# Designing a nanobody against a TfoX N-terminal domain-containing protein

How can a binder cover greasy patches without stranding the charges beside them? That is the problem at this site on a TfoX N-terminal domain-containing protein from Magnetospirillum, where a mostly helical surface mixes aspartates and arginines with nonpolar side chains.

Target: MSRKPKGPSSEDQAAAGLAHELFSDLGPIRMRRMFGGAGLYCGELFFAIILDGVLYLKGDGDSADDYRAAGSEAFTWHNPKTGKDVTMNFFTLPEDAVDDADRALDWGRVALAAAMRAGMRNGGR

Starting nanobody: QVQLVESGGGLVQAGGSLRLSCAASGFTYPPITAAWYRQAPGKEREWVAAINGGGSSSRYADSVKGRFTISRDNAKNTVYLQMNSLKPEDTAVYYCNVRTYSRSLERYEYWGQGTQVTVSA

Structure prediction before any mutation:
């Protein structure tokens, strides 16, 4: 009986490579490990995550409808102990970003704007 | 500067069709999303349909799926809503909505003035 593969590093590496290719013109992209995956930062702005080989962009109440209109799905985590699904404000890469570098940067800016708003809630009044 | 002008509304019998247009001008930044909303008397404004900037992806409220089609003509900077099989409950003011993001990460949201759609029984 074969073991089921878990989050193969090749898929995470491919997602990281894609993120650098798509978003490096926004500024330097840094990665930090988190929760079995990685967080992506541009400067101090946490704007994306990679989980199980999938790249998600940060959203919020202002941008969630933009992601949904573009066919993106919100990240949902199923807690096996509680049986509950937890939906996060992180969204799969929109389809029009994959083959169009300018569109990818636009979506990167949507994610950075959400990260900026999150950072400004306490100080930006 | 930026203007969204809706047109194509009017009075139509149930089962009929209308095509709404939203002509856009004055944009500095490409829109990330174009959408239609509607507001019936005494009700909150509700989302109807949305299309991404490239036109490759569209989404619809359950109440209009299969009857309404959103589209865009980027050469004319115009977004359309084709409304078929209209029902009296589709009666509302329909609003065009466009959202953009600047290079300084500012979100801009623009609304048209609205166009009345009235569907008689």

All structures and outcomes here are computed predictions, not measurements. Numbering runs sequentially along each chain and follows no antibody scheme. Each mutant carries one swap in a binding loop (CDR) and is compared with the reference, the best design so far.

## 1. L105F

Problem: I need a binder at least as good as the reference. Does L105F clear that bar?

Solution: No, it is predicted to fall short. In CDR3, L105 rests against the target's R109, L112, A113 and M116. Phenylalanine gives no reliable pose, perhaps because its rigid ring fits this largely nonpolar patch less well.

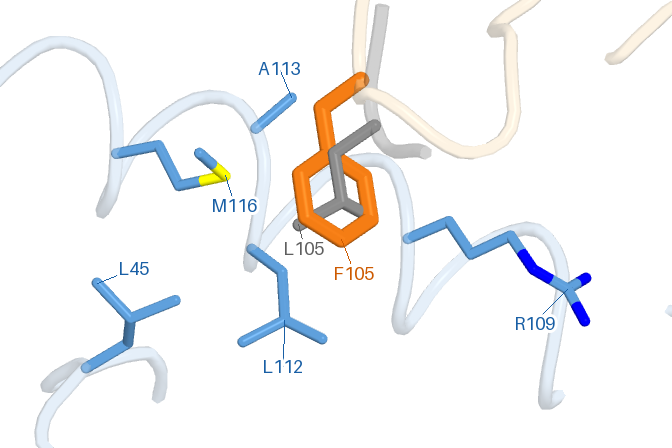
L105F near the target's R109, L112, A113 and M116, with the old side chain gray, the new one orange and target residues blue. In every panel, a dashed line is a polar contact in that particular model; the text follows the consensus of the predictions, so the two can differ.

## 2. S56A

Problem: Would S56A strengthen the binder's grip?

Solution: No, predicted binding stays roughly where it was. This CDR2 serine only grazes the target's D96, and alanine makes no lasting contact. The binder's S57 loses its hydrogen bond to the target's G71 backbone, apparently at little cost. The reference is unchanged.

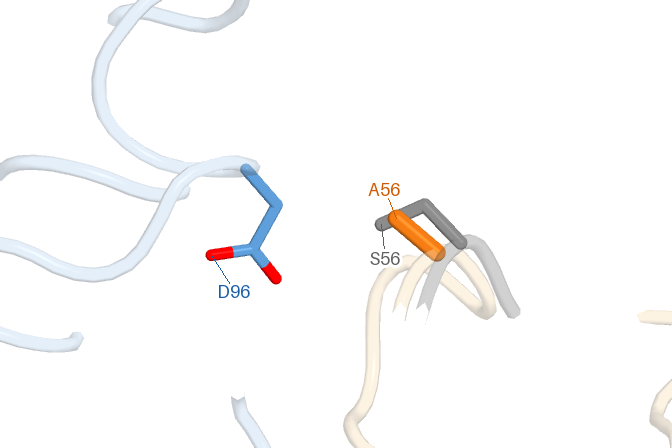
S56A near the target's D96.

## 3. R107E

Problem: How does R107E look for binding?

Solution: Poor; modelled binding deteriorates. R107 in CDR3 lies against the target's D62, hydrogen-bonds to its backbone and forms a salt bridge with D66. Glutamate yields no dependable pose, plausibly because it removes the positive charge that complements these acids.

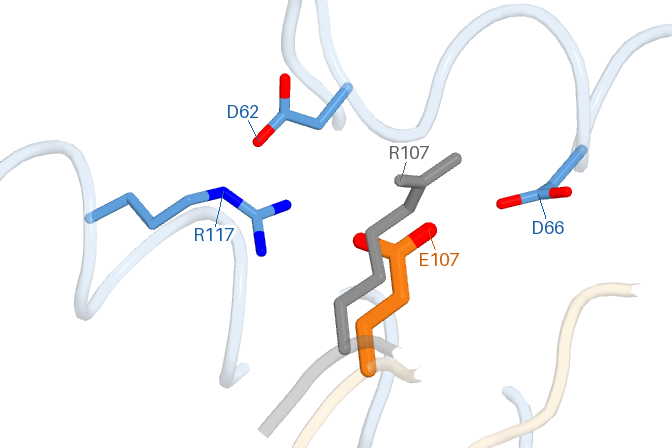
R107E laid onto the reference pose, with the target's D62, D66 and R117.

## 4. Y101W

Problem: Does Y101W at least match the reference?

Solution: No, it is predicted to do worse. The CDR3 tyrosine covers the target's V110 and A113, while the tryptophan mutant cannot be placed with confidence. The larger ring may not fit against this helix.

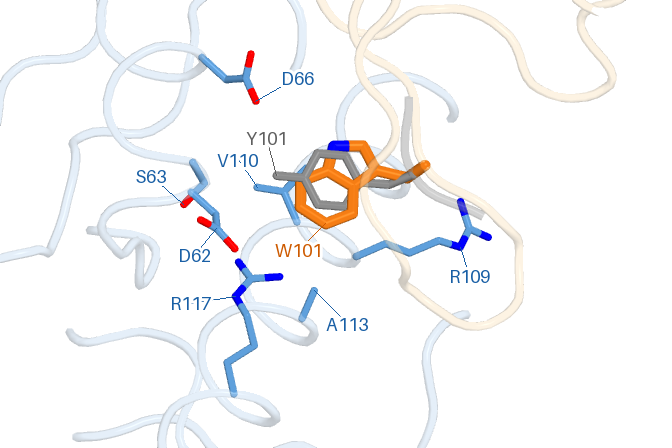
Y101W with nearby target residues, including V110 and A113.

## 5. R103Q

Problem: Would R103Q tighten the binder's hold?

Solution: No, the predicted hold weakens. The binder's R103, in CDR3, has no consistent target contact, yet glutamine leaves the pose uncertain. The contacts do not explain this loss.

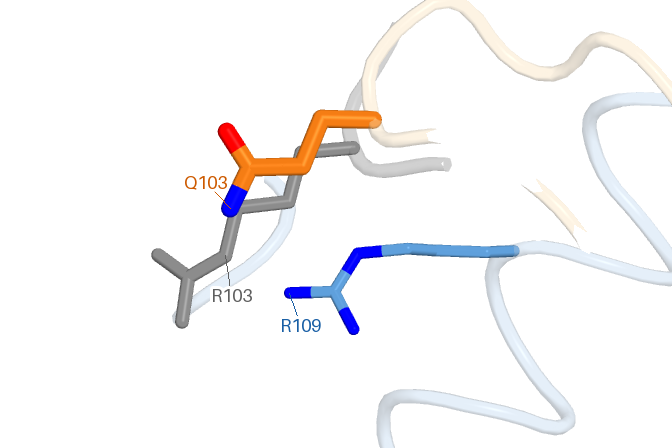
The binder's R103Q swap near the target's R109.

## 6. G54T

Problem: What is the outlook for G54T?

Solution: Promising: predicted binding improves. Glycine in CDR2 merely brushes the target's D96, whereas threonine nestles against both D96 and the target's R103. A small polar side chain seems to suit this charged spot, outweighing the loss of the hydrogen bond from the binder's N52 to D96. This mutant becomes the reference.

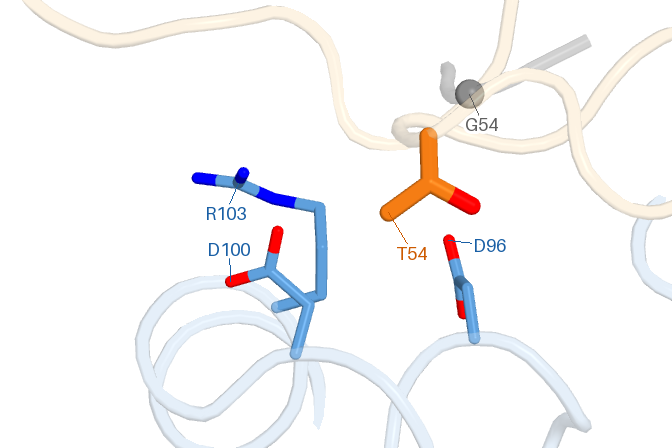
G54T beside the target's D96, D100 and R103.

## 7. L105F

Problem: With T54 in place, does L105F clear the bar?

Solution: No, it falls short in the prediction. Leucine's packing against the target's R109, L112, A113 and M116 again gives way to an unreliable pose. The patch appears to prefer leucine's branched shape in both backgrounds.

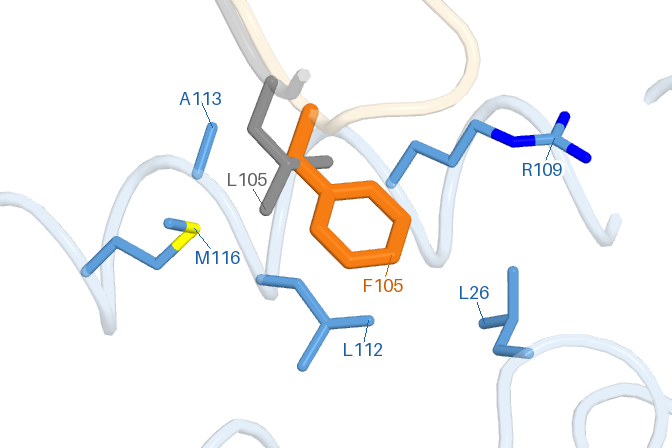
L105F among the target's L26, R109, L112, A113 and M116.

## 8. R99D

Problem: Would R99D strengthen the grip?

Solution: No, it weakens the predicted grip severely. R99 in CDR3 makes a salt bridge with the target's D66, and with aspartate no convincing pose emerges. Replacing an attraction with like charges probably accounts for the damage.

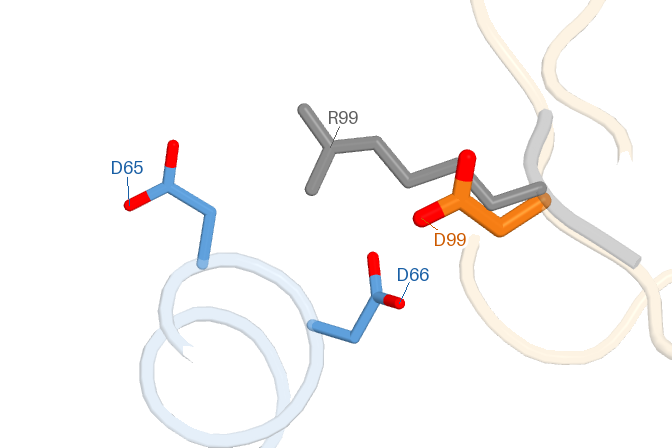
R99D laid onto the reference pose, with the target's D65 and D66.

## 9. S57P

Problem: How does S57P look for binding?

Solution: Poor; computed binding declines. In this reference, S57 of CDR2 only skims the target's A70 and E95, and proline leaves the pose in doubt. Such faint contacts explain little, though proline's constrained backbone may not suit the loop in this background.

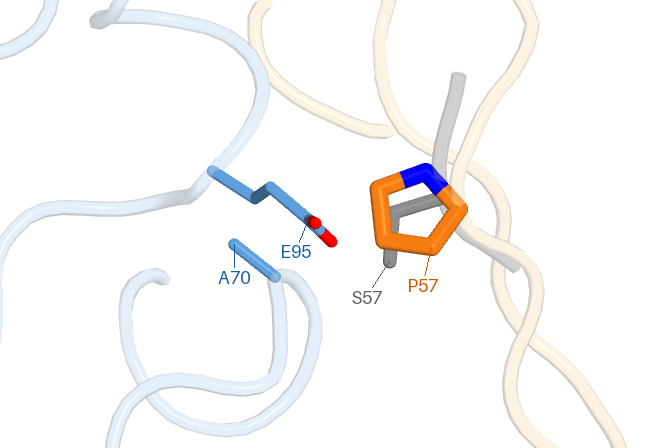
S57P near the target's A70 and E95.

## 10. E109D

Problem: Is E109D at least as good as the reference?

Solution: No, it is predicted to be worse. The binder's E109, in CDR3, makes no stable target contact, yet shortening it while keeping its charge gives no trustworthy pose. The contacts offer no reason.

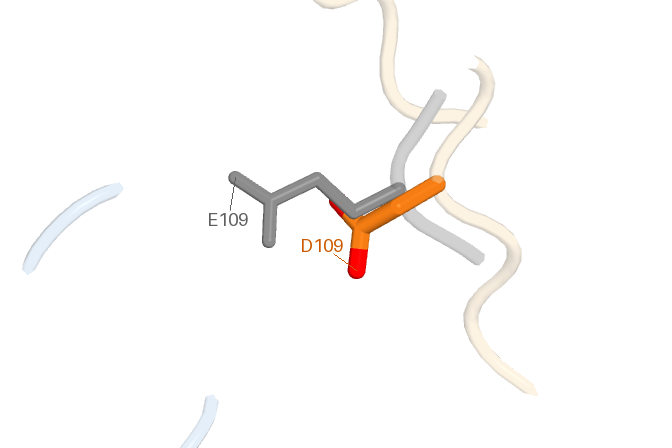
The binder's E109D swap, with no target residue close enough to draw.

## 11. R99L

Problem: Would R99L make the binder hold more firmly?

Solution: No, the modelled hold loosens. Leucine touches the target's D66 but cannot form arginine's salt bridge. The binder's I32 also loses its packing against the target's V110, as does R107 against the target's D62. Together with R99D, this suggests that position 99 needs positive charge.

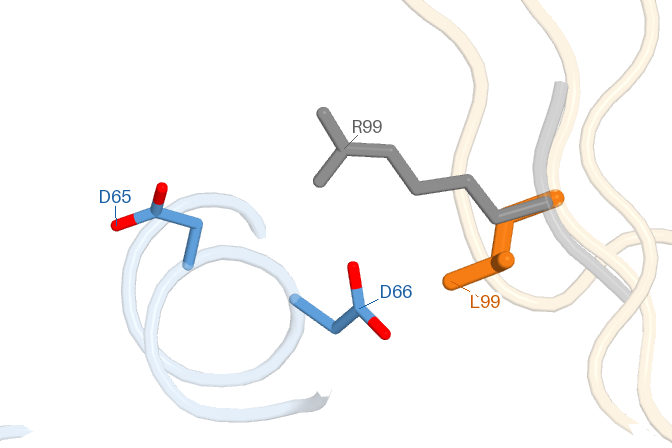
R99L beside the target's D65 and D66.

## 12. T54W

Problem: What are the prospects for T54W?

Solution: Poor; predicted binding deteriorates. Threonine sits against the target's D96 and R103, but tryptophan produces no reliable pose. Its bulky ring is probably too much for this polar spot.

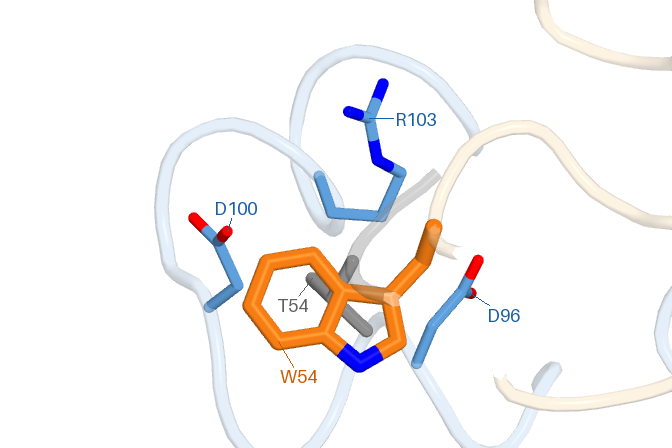
T54W near the target's D96, D100 and R103.

## 13. P31I

Problem: Does P31I meet the standard of the reference?

Solution: Yes, and it is predicted to surpass it. Neither residue makes steady target contact from this CDR1 position, so the effect looks indirect, perhaps through a freer backbone. The binder's I32 gains packing against the target's D66, and the binder's N52 and T54 gain hydrogen bonds to D96. Packing is lost between the binder's I32, A50 and N52 and the target's D106, A69 and D96, respectively. This mutant is the new reference.

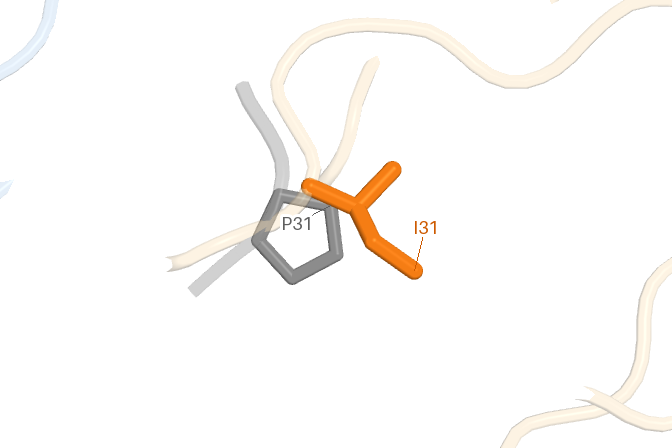
P31I, with no target residue near enough to show.

## 14. S57T

Problem: Would S57T strengthen the grip?

Solution: No, the predicted grip weakens. In the current reference, S57 hydrogen-bonds to the target's backbone at A69 and G71 and leans on A70. Threonine keeps only the A70 contact. Its extra methyl may misalign the hydroxyl without offering anything in return.

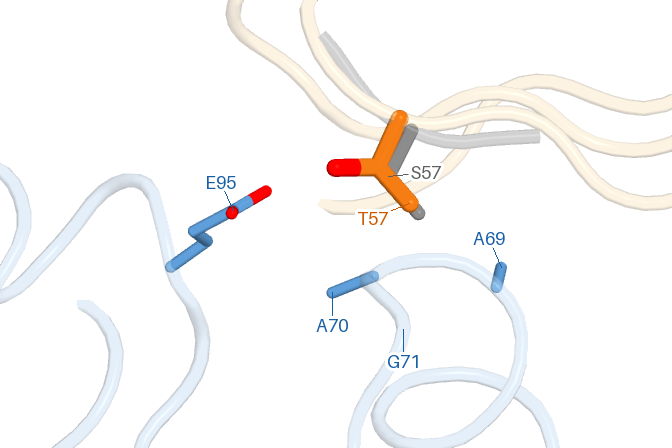
S57T beside the target's A69, A70, G71 and E95.

## 15. S102K

Problem: How does S102K look for binding?

Solution: Very poor; modelled binding drops sharply. This CDR3 serine lightly touches the target's R109, and the lysine mutant has no dependable pose. Charge repulsion or a disturbed loop could be responsible, but so slight a contact cannot settle the cause.

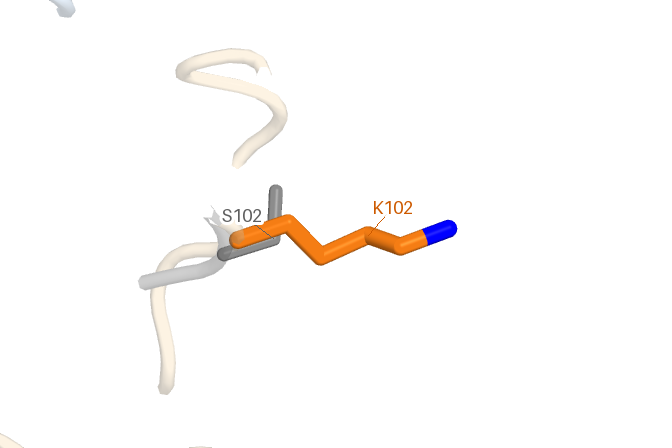
S102K, with no target residue close enough to draw.

## 16. R107S

Problem: Does R107S clear the bar?

Solution: No, it is predicted to fall far short. Serine lacks the reach and charge with which arginine engages the target's D62 and D66, and the pose becomes uncertain. Since both a neutral and an acidic replacement fare badly, losing arginine's contacts seems damaging in itself.

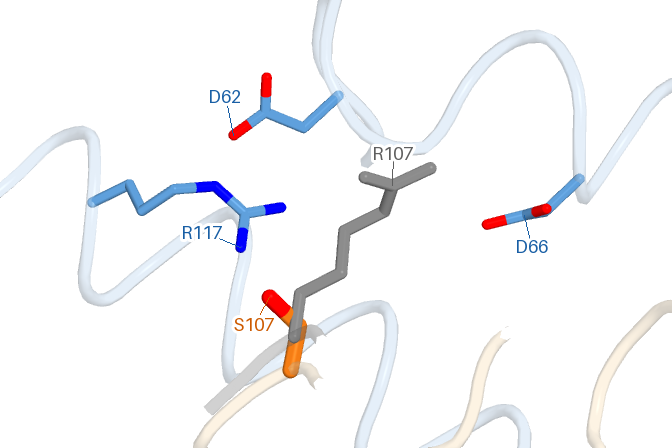
R107S near the target's D62, D66 and R117.

## 17. S57P

Problem: With I31 and T54 in place, would S57P strengthen the grip?

Solution: Yes, it greatly strengthens predicted binding. Proline keeps the contact with the target's A70 but gives up serine's hydrogen bonds to the A69 and G71 backbone. In CDR1, P30 now meets the target's D106, and the backbones of I31 and I32 hydrogen-bond to the target's R103.

This swap did worse in mutant 9, whose background differs only at position 31. Proline may therefore favor a seating that becomes available once P31 is replaced. This mutant becomes the reference.

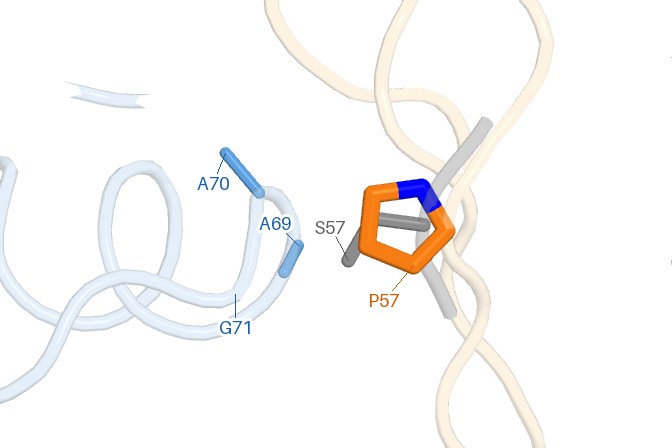
S57P beside the target's A69, A70 and G71.

## 18. T54Y

Problem: What is the outlook for T54Y?

Solution: Very poor; predicted binding deteriorates steeply. T54 hydrogen-bonds to the target's D96 and rests against the target's R103, whereas tyrosine gives no credible pose. Tyrosine also has a hydroxyl, so, as with tryptophan, size is the likely problem.

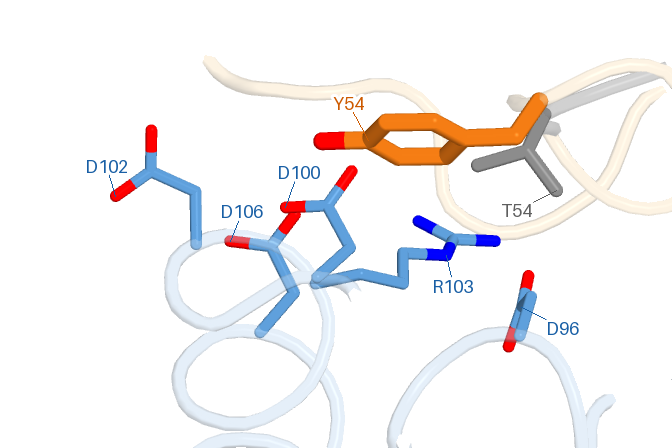
T54Y among the target's D96, D100, D102, R103 and D106.

## What this target wants from a binder

The best design carries P31I, G54T and S57P. It is predicted to bind far better than the start, with a confidently modelled interface.

Final nanobody: QVQLVESGGGLVQAGGSLRLSCAASGFTYPIITAAWYRQAPGKEREWVAAINGTGSPSRYADSVKGRFTISRDNAKNTVYLQMNSLKPEDTAVYYCNVRTYSRSLERYEYWGQGTQVTVSA

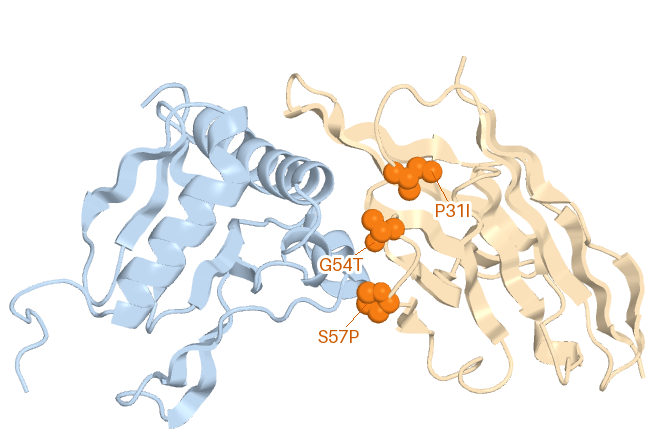
The whole final complex, with the target pale blue, the binder pale orange and side chains that differ from the start as orange spheres.

The predictions favor arginines at binder positions 99 and 107, facing the target's acidic D66 and D62. They prefer Y101 and L105 to bulkier replacements along the target helix running from R109 to M116. The binder's I32 covers the target's D66, D106, W107 and V110, T33 hydrogen-bonds to D66, and R59 rests on R68 and A69, though none of these binder positions was varied.

At the target's D96 and R103, the models favor a compact polar threonine at binder position 54, alongside N52. Proline at 57, against the target's A70, is favored only with I31 present, a pairing that brings the CDR1 backbone to the target's R103.

The predictions argue against aromatic rings at binder position 54, threonine at 57, lysine at 102 and giving up either arginine that faces D66. They also favor keeping the binder's R103 and E109 for reasons the contacts do not reveal, even though that arginine ends up near the target's like-charged R109.